# Designing a minibinder for a DUF1330 domain-containing protein

The target is a DUF1330 domain-containing protein from Pseudomonadota.

Target sequence: MKGYWIAKYKKAEDAKKLGNYAEKALKAITDFGGKPLVRGGKYITLEGEEFIRTVIWEFKDYDTALTCYKSKNYQEAWSIAKNTVVRDLMIVEGI

Starting binder sequence: MTVKERAKEAIRAMRDEAEREYNELVSSGAISKDDPKMEKLEWAIQAADSLMYLINKSDDEDKVNKMLDSYRDLMEELLSKLRKKAAQ

All structures and effects described here are a structural model's predictions, and none has been verified by experiment.

## Design 1: K40R

Problem: Does K40R, in the binder's second helix, reduce affinity for the target?

Solution: Yes, predicted affinity decreases. K40 lies against the target's G19 and E23, forming a salt bridge with E23 and a hydrogen bond with N20. Arginine keeps the bridge but bonds to the backbone of G19 instead of N20, and the binder's D73 loses its salt bridge to the target's K16. With the charge unchanged, lysine's slimmer tip may simply fit better. The starting sequence remains the baseline.

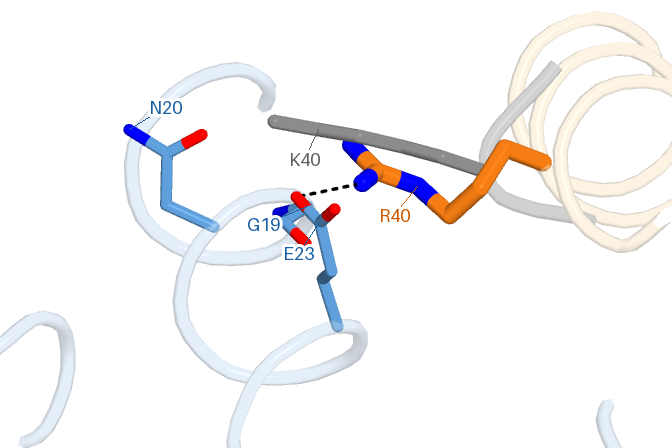
K40R beside the target's G19, N20 and E23, with the old side chain in gray, the new one in orange and target residues in blue. Dashes in these pictures mark polar contacts in a single prediction; the text counts only contacts that most of the models share.

## Design 2: S50M and S70N

Problem: S50M in helix 2 plus S70N in helix 3: keep or toss, binding-wise?

Solution: Toss; predicted binding worsens sharply. Methionine touches the target's A12, I52 and R53, but lacks the hydroxyl that links S50 to the backbone of I52. N70 keeps a hydrogen bond to the target's D14 while giving up those to the backbone of A15 and K16. The binder's D73 and E77 also lose their salt bridges to that lysine. The missing backbone bonds may matter, though this design alone cannot say which mutation is responsible.

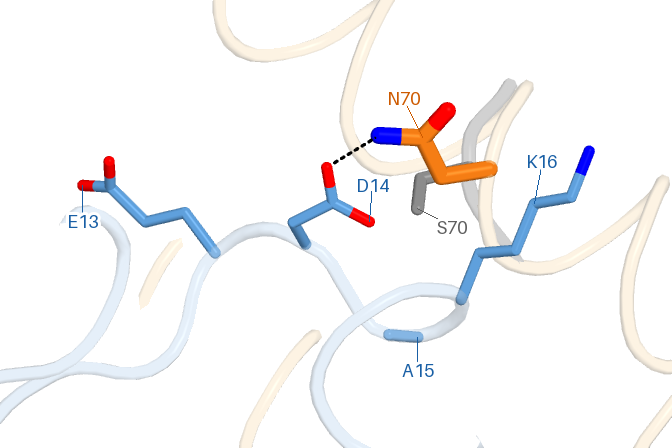
S70N with the target's E13, D14, A15 and K16.

## Design 3: Y53I and L54F

Problem: Is Y53I with L54F, both in helix 2, a neutral change as far as binding goes?

Solution: No, it's predicted to be highly detrimental. In the baseline, both residues rest against the target's I52, and Y53 also reaches its E50. Isoleucine leaves those partners for the target's Y43, while phenylalanine keeps I52 and adds K11 and E13. The binder's S50 loses its close fit against I52 as well. Thinner packing around this hydrophobic residue plausibly outweighs a new salt bridge between the binder's E42 and the target's R39.

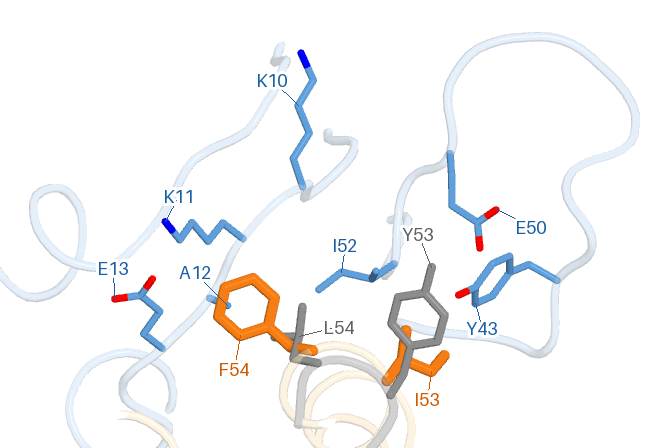
Y53I and L54F with the target's K10, K11, A12, E13, Y43, E50 and I52.

## Design 4: E39Q

Problem: Does E39Q, in helix 2, lower the binder's affinity?

Solution: No, modelled affinity increases. The glutamate only grazes the target's L26 and R39, whereas glutamine settles against L26. An uncharged amide is probably easier than a carboxylate to place beside leucine. Nearby, the binder's K37 gains a salt bridge with the target's E23, although the binder's D73 lies less snugly against the target's K16. E39Q joins the baseline.

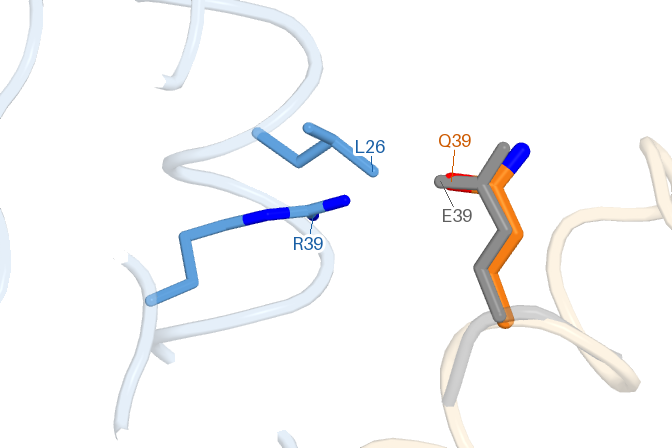
E39Q with the target's L26 and R39.

## Design 5: E77D

Problem: E77D in helix 3: keep or toss?

Solution: Either; predicted binding is essentially unaffected. E77 forms a salt bridge with the target's K16, which aspartate, one carbon shorter, hardly reaches. The bridge seems to contribute little, as is common when water competes for charged groups. The baseline keeps E77.

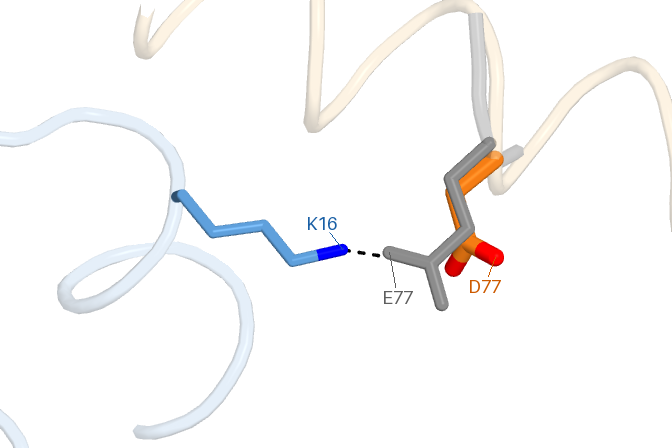
E77D with the target's K16.

## Design 6: L54Y and Y71V

Problem: Are L54Y in helix 2 and Y71V in helix 3 neutral for binding when made together?

Solution: No, the pair is computed to be very harmful. In the baseline, L54 touches the target's I52 and Y71 covers its A15. The mutant cannot be placed reliably on the target, so its contacts are unknown. Tyrosine might crowd position 54, or valine might leave a gap at 71, but the effects cannot be separated.

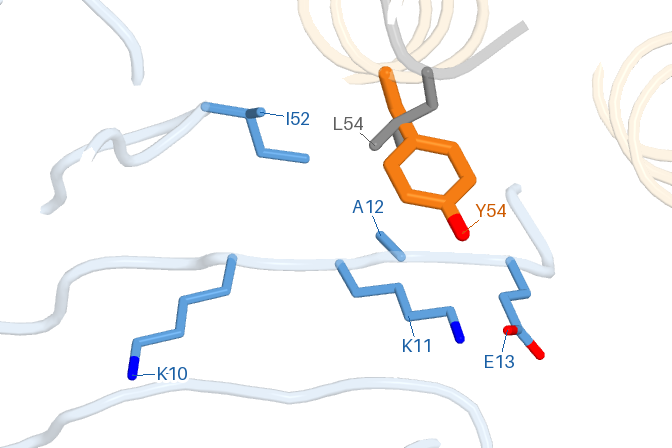
L54Y with the target's K10, K11, A12, E13 and I52.

## Design 7: Q46E

Problem: Does Q46E, in helix 2, cost the binder any affinity?

Solution: No, predicted affinity holds steady. Q46 only brushes the target's R39 and R53, while glutamate forms a salt bridge with the latter. Meanwhile, the binder's D73 loses its bridge to the target's K16. The changes may cancel, or neither bridge may be worth much. Q46 stays in the baseline.

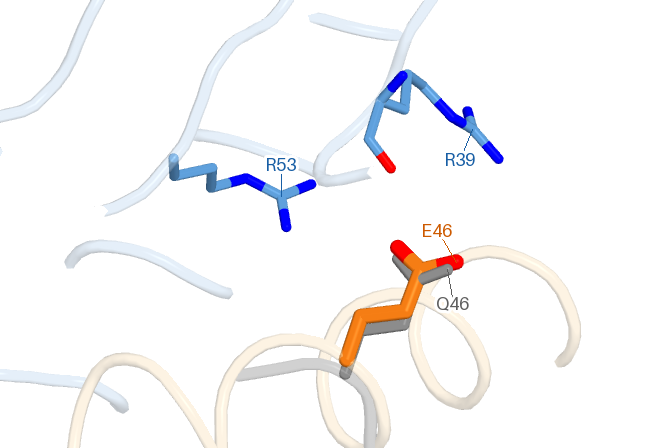
Q46E with the target's R39 and R53.

## Design 8: Y71E

Problem: Y71E in helix 3: keep or toss, as far as binding goes?

Solution: Toss; modelled binding gets far worse. Y71 gives the target's A15 a broad aromatic surface to lean on. With glutamate, no dependable binding arrangement emerges, so there are no new contacts to compare. A likely explanation is that a charged carboxylate makes a poor partner for alanine's methyl group.

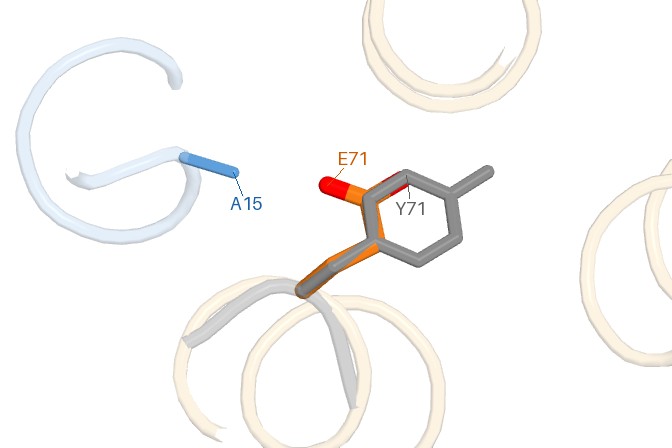
Y71E, laid onto the earlier design's pose, with the target's A15.

## Design 9: W43F

Problem: Is W43F, in helix 2, a neutral change for binding?

Solution: No, it's predicted to be beneficial. Tryptophan sits against the target's L18, G19 and A22; phenylalanine keeps L18 and G19 and exchanges A22 for R53. The binder's Q46 now meets the target's G40 and hydrogen bonds to the backbone of R39, and the binder's L51 reaches the target's E13.

In return, the binder's K37 and D73 lose their salt bridges, and its K63 leaves E13. The smaller ring may let helix 2 seat more comfortably while still covering a nonpolar patch. W43F joins E39Q in the baseline.

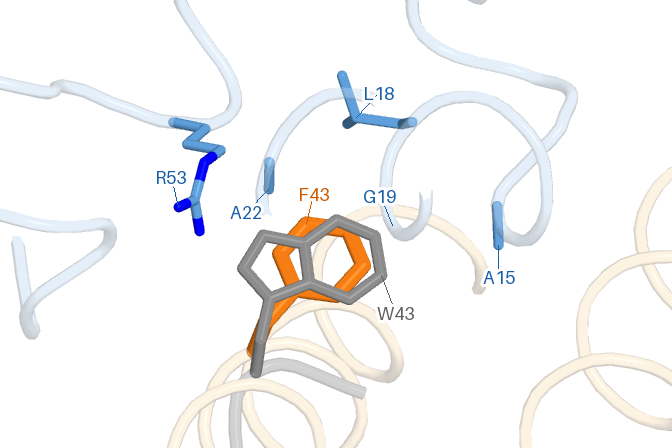
W43F with the target's A15, L18, G19, A22 and R53.

## Design 10: E24S

Problem: Does E24S, in helix 1, reduce affinity for the target?

Solution: No, computed affinity stays about level. Neither glutamate nor serine makes lasting contact with the target from here, which probably explains why removing the charge matters so little. The baseline is unchanged.

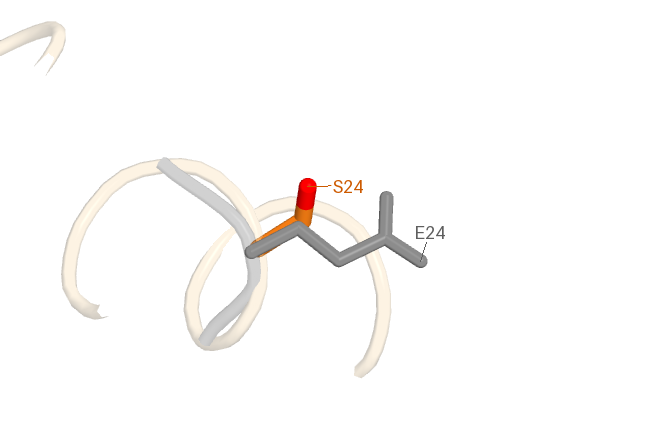
E24S, with no target residue close enough to draw.

## Design 11: S70N

Problem: S70N in helix 3, this time alone: keep or toss?

Solution: Either; binding is predicted to be about the same. In this baseline, S70 touches the target's D14 and hydrogen bonds to the backbone of A15; asparagine bonds to D14 instead. Elsewhere, the binder's K37 regains its salt bridge and L54 reaches the target's E13, while the binder's Y71 and E77 let go of the target's A15 and K16, respectively.

These trades appear to balance, and S70 stays. The result casts suspicion on S50M in design 2, although the baseline has changed since then.

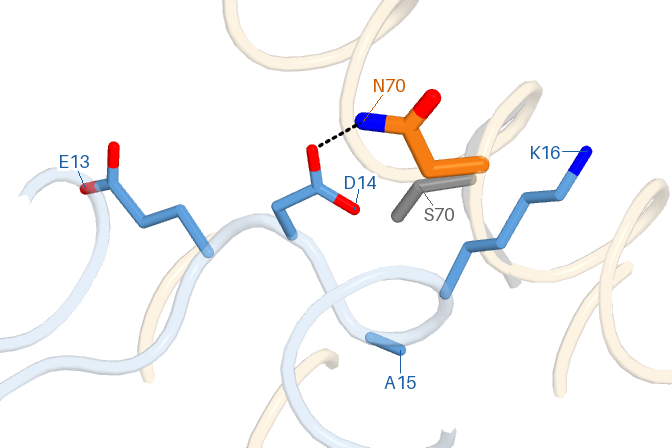
S70N beside the target's E13, D14, A15 and K16.

## Design 12: S50L

Problem: Is S50L, in helix 2, neutral as far as binding goes?

Solution: No, it's expected to be detrimental. Leucine touches the target's I52 and R53 but cannot reproduce serine's hydrogen bond to the I52 backbone. The binder's L51 also slips off the target's E13. As with methionine, added nonpolar bulk seems a poor replacement for a small hydroxyl that satisfies a backbone group on this target strand.

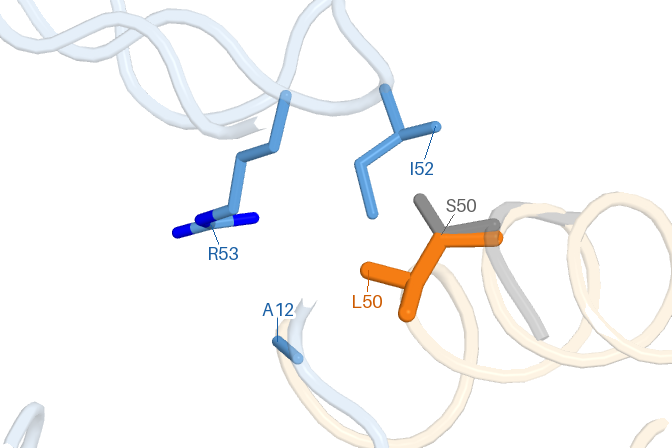
S50L with the target's A12, I52 and R53.

## Design 13: E42L

Problem: Does E42L, in helix 2, weaken the binder's hold on the target?

Solution: No, modelled affinity is steady. Neither side chain engages the target consistently. The binder's K37 gains a salt bridge to the target's E23, and the binder's S70 gains hydrogen bonds to the target's D14 and K16 backbone. Against that, the binder's Q46 loses its backbone bond. This reshuffling brings no clear benefit, so E42 stays.

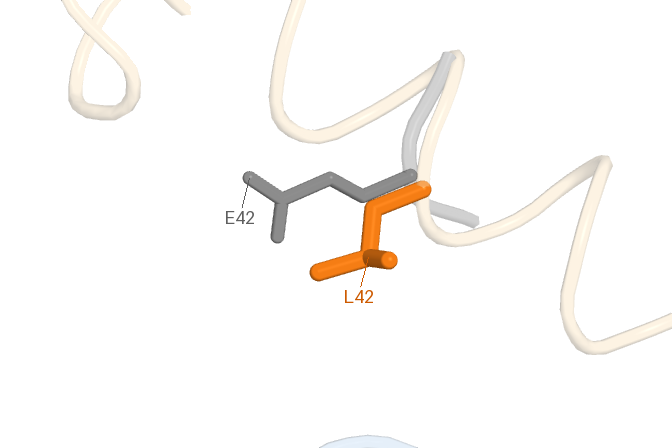
E42L, with no target residue near enough to show.

## Design 14: L54M

Problem: L54M in helix 2: keep or toss, binding-wise?

Solution: Either; predicted binding hardly moves. Leucine lies against the target's K11 and I52, and the longer, more flexible methionine adds A12 and E13. The binder's L51 loses its own contact with E13, so methionine may partly be taking over a neighbor's job. The baseline retains L54.

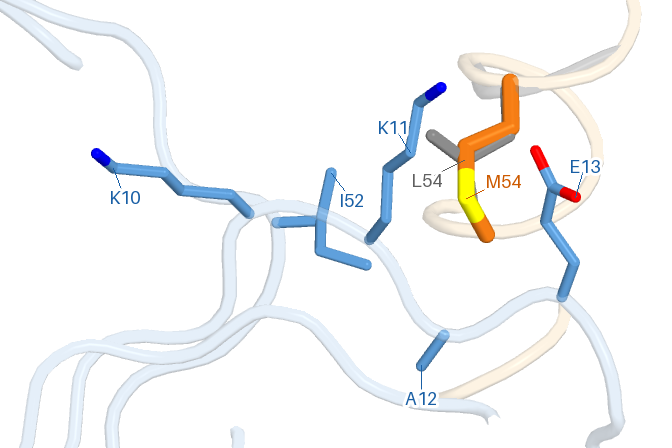
L54M with the target's K10, K11, A12, E13 and I52.

## Design 15: Q39G and S50D

Problem: Is the helix 2 pair Q39G and S50D a neutral change?

Solution: No, it's predicted to harm binding. In this baseline, Q39 touches the target's L26 and hydrogen bonds to its R39; glycine does neither and also tends to destabilize helices. Aspartate loses serine's bond to the backbone of the target's I52 and merely skims I52 and R53. Either mutation could explain the decline, and neither is kept.

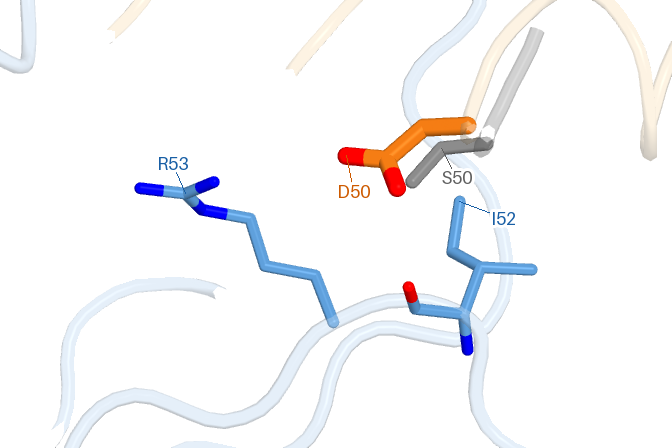
S50D with the target's I52 and R53.

## Design 16: Y53F and L54H

Problem: Do Y53F and L54H, neighbors in helix 2, reduce affinity?

Solution: Yes, computed affinity decreases. Without tyrosine's hydroxyl, F53 keeps the target's I52 but loses its E50. Histidine retains the target's K11 and I52, adds E13 and hydrogen bonds to the backbone of A12. The binder's K37 and S70 gain polar contacts too, but its S50 loses the bond to the I52 backbone. The losses around I52 may outweigh the gains, though neither mutation can be singled out.

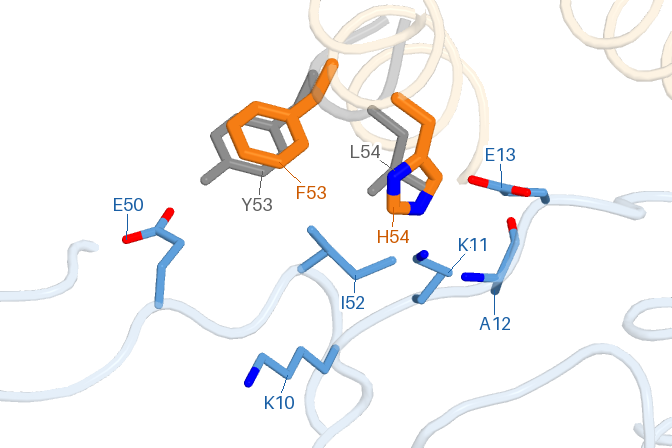
Y53F and L54H with the target's K10, K11, A12, E13, E50 and I52.

## Design 17: A47F and L54Q

Problem: A47F plus L54Q, both in helix 2: keep or toss?

Solution: Keep; predicted binding improves. A47 has no consistent partner, whereas phenylalanine reaches the target's A12, A15, L18 and R53, apparently filling a largely nonpolar space. Glutamine gives up leucine's contact with the target's K11, keeps I52, and lies against A12 while hydrogen bonding to its backbone.

The binder's K37 reconnects with the target's E23, and the binder's S70 nestles against the target's A15, while the binder's Q46 loosens its hold on the target's R39 and G40. Neither mutation is tested alone, so the credit belongs to the pair, and both enter the baseline.

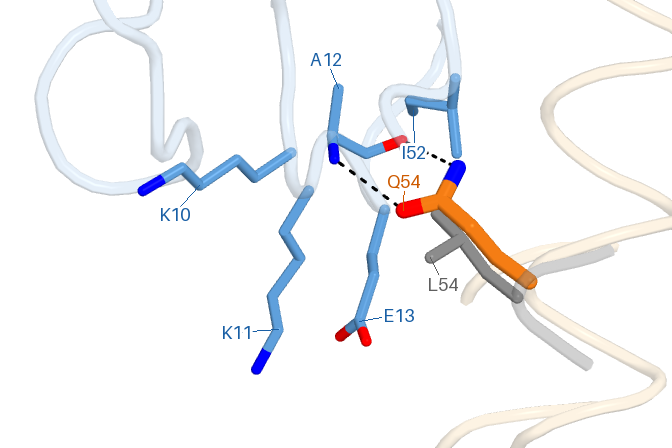
L54Q with the target's K10, K11, A12, E13 and I52.

## Design 18: Q46N

Problem: Is Q46N, in helix 2, a neutral change for binding?

Solution: Yes, it's predicted to be neutral. Glutamine now makes only glancing contact with the target's R39 and G40, as does the shorter asparagine, so there is probably little to lose. The binder's K37 sits less closely against the target's E23 without evident cost. The baseline keeps Q46.

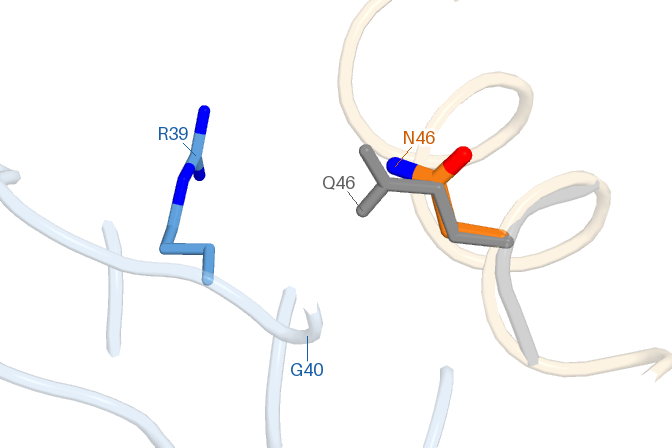
Q46N with the target's R39 and G40.

## The final design: E39Q, W43F, A47F and L54Q

The best binder is design 17, which is predicted to bind far better than the starting sequence and has a confidently modelled interface. All of its mutations lie in helix 2.

Final binder sequence: MTVKERAKEAIRAMRDEAEREYNELVSSGAISKDDPKMQKLEFAIQFADSLMYQINKSDDEDKVNKMLDSYRDLMEELLSKLRKKAAQ

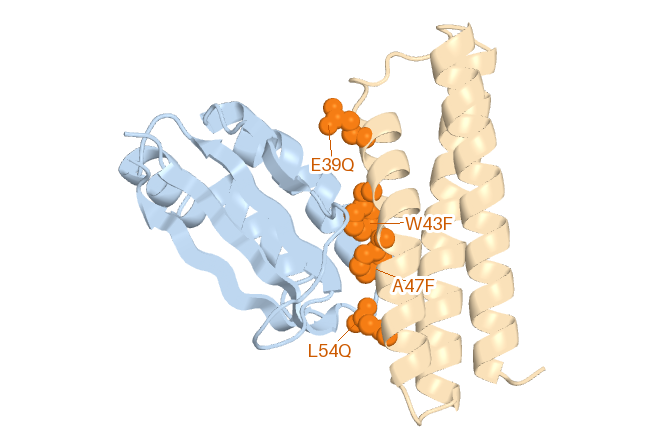
The whole final complex, with the target in pale blue, the binder in pale orange and the side chains that differ from the start as orange spheres.

## What this target wants from a binder

The predictions favor an interface carried mainly by helix 2, with aromatic rings at its center. Phenylalanine suits position 43 better than tryptophan, covering the target's L18 and G19. Another phenylalanine at 47, reaching the target's A12, A15 and L18, is favored together with glutamine at 54, which bonds to the A12 backbone.

Around those rings, the predictions favor well-fitted polar side chains: neutral glutamine at 39 beside the target's L26, lysine at 40 against its N20 and E23, and serine at 50 bonded to the backbone of its I52. Tyrosine looks worth keeping at 71, over the target's A15, and at 53, though the latter only ever changes alongside position 54.

The changes to avoid are arginine at 40, a bulky nonpolar residue at 50 and glutamate at 71. Every design seen to lose the S50 backbone bond is predicted to bind worse. By contrast, the single mutations at binder positions 24, 42, 46, 70 and 77 make little computed difference, even when salt bridges come or go, which suggests that this target rewards close fit more than extra charge pairs.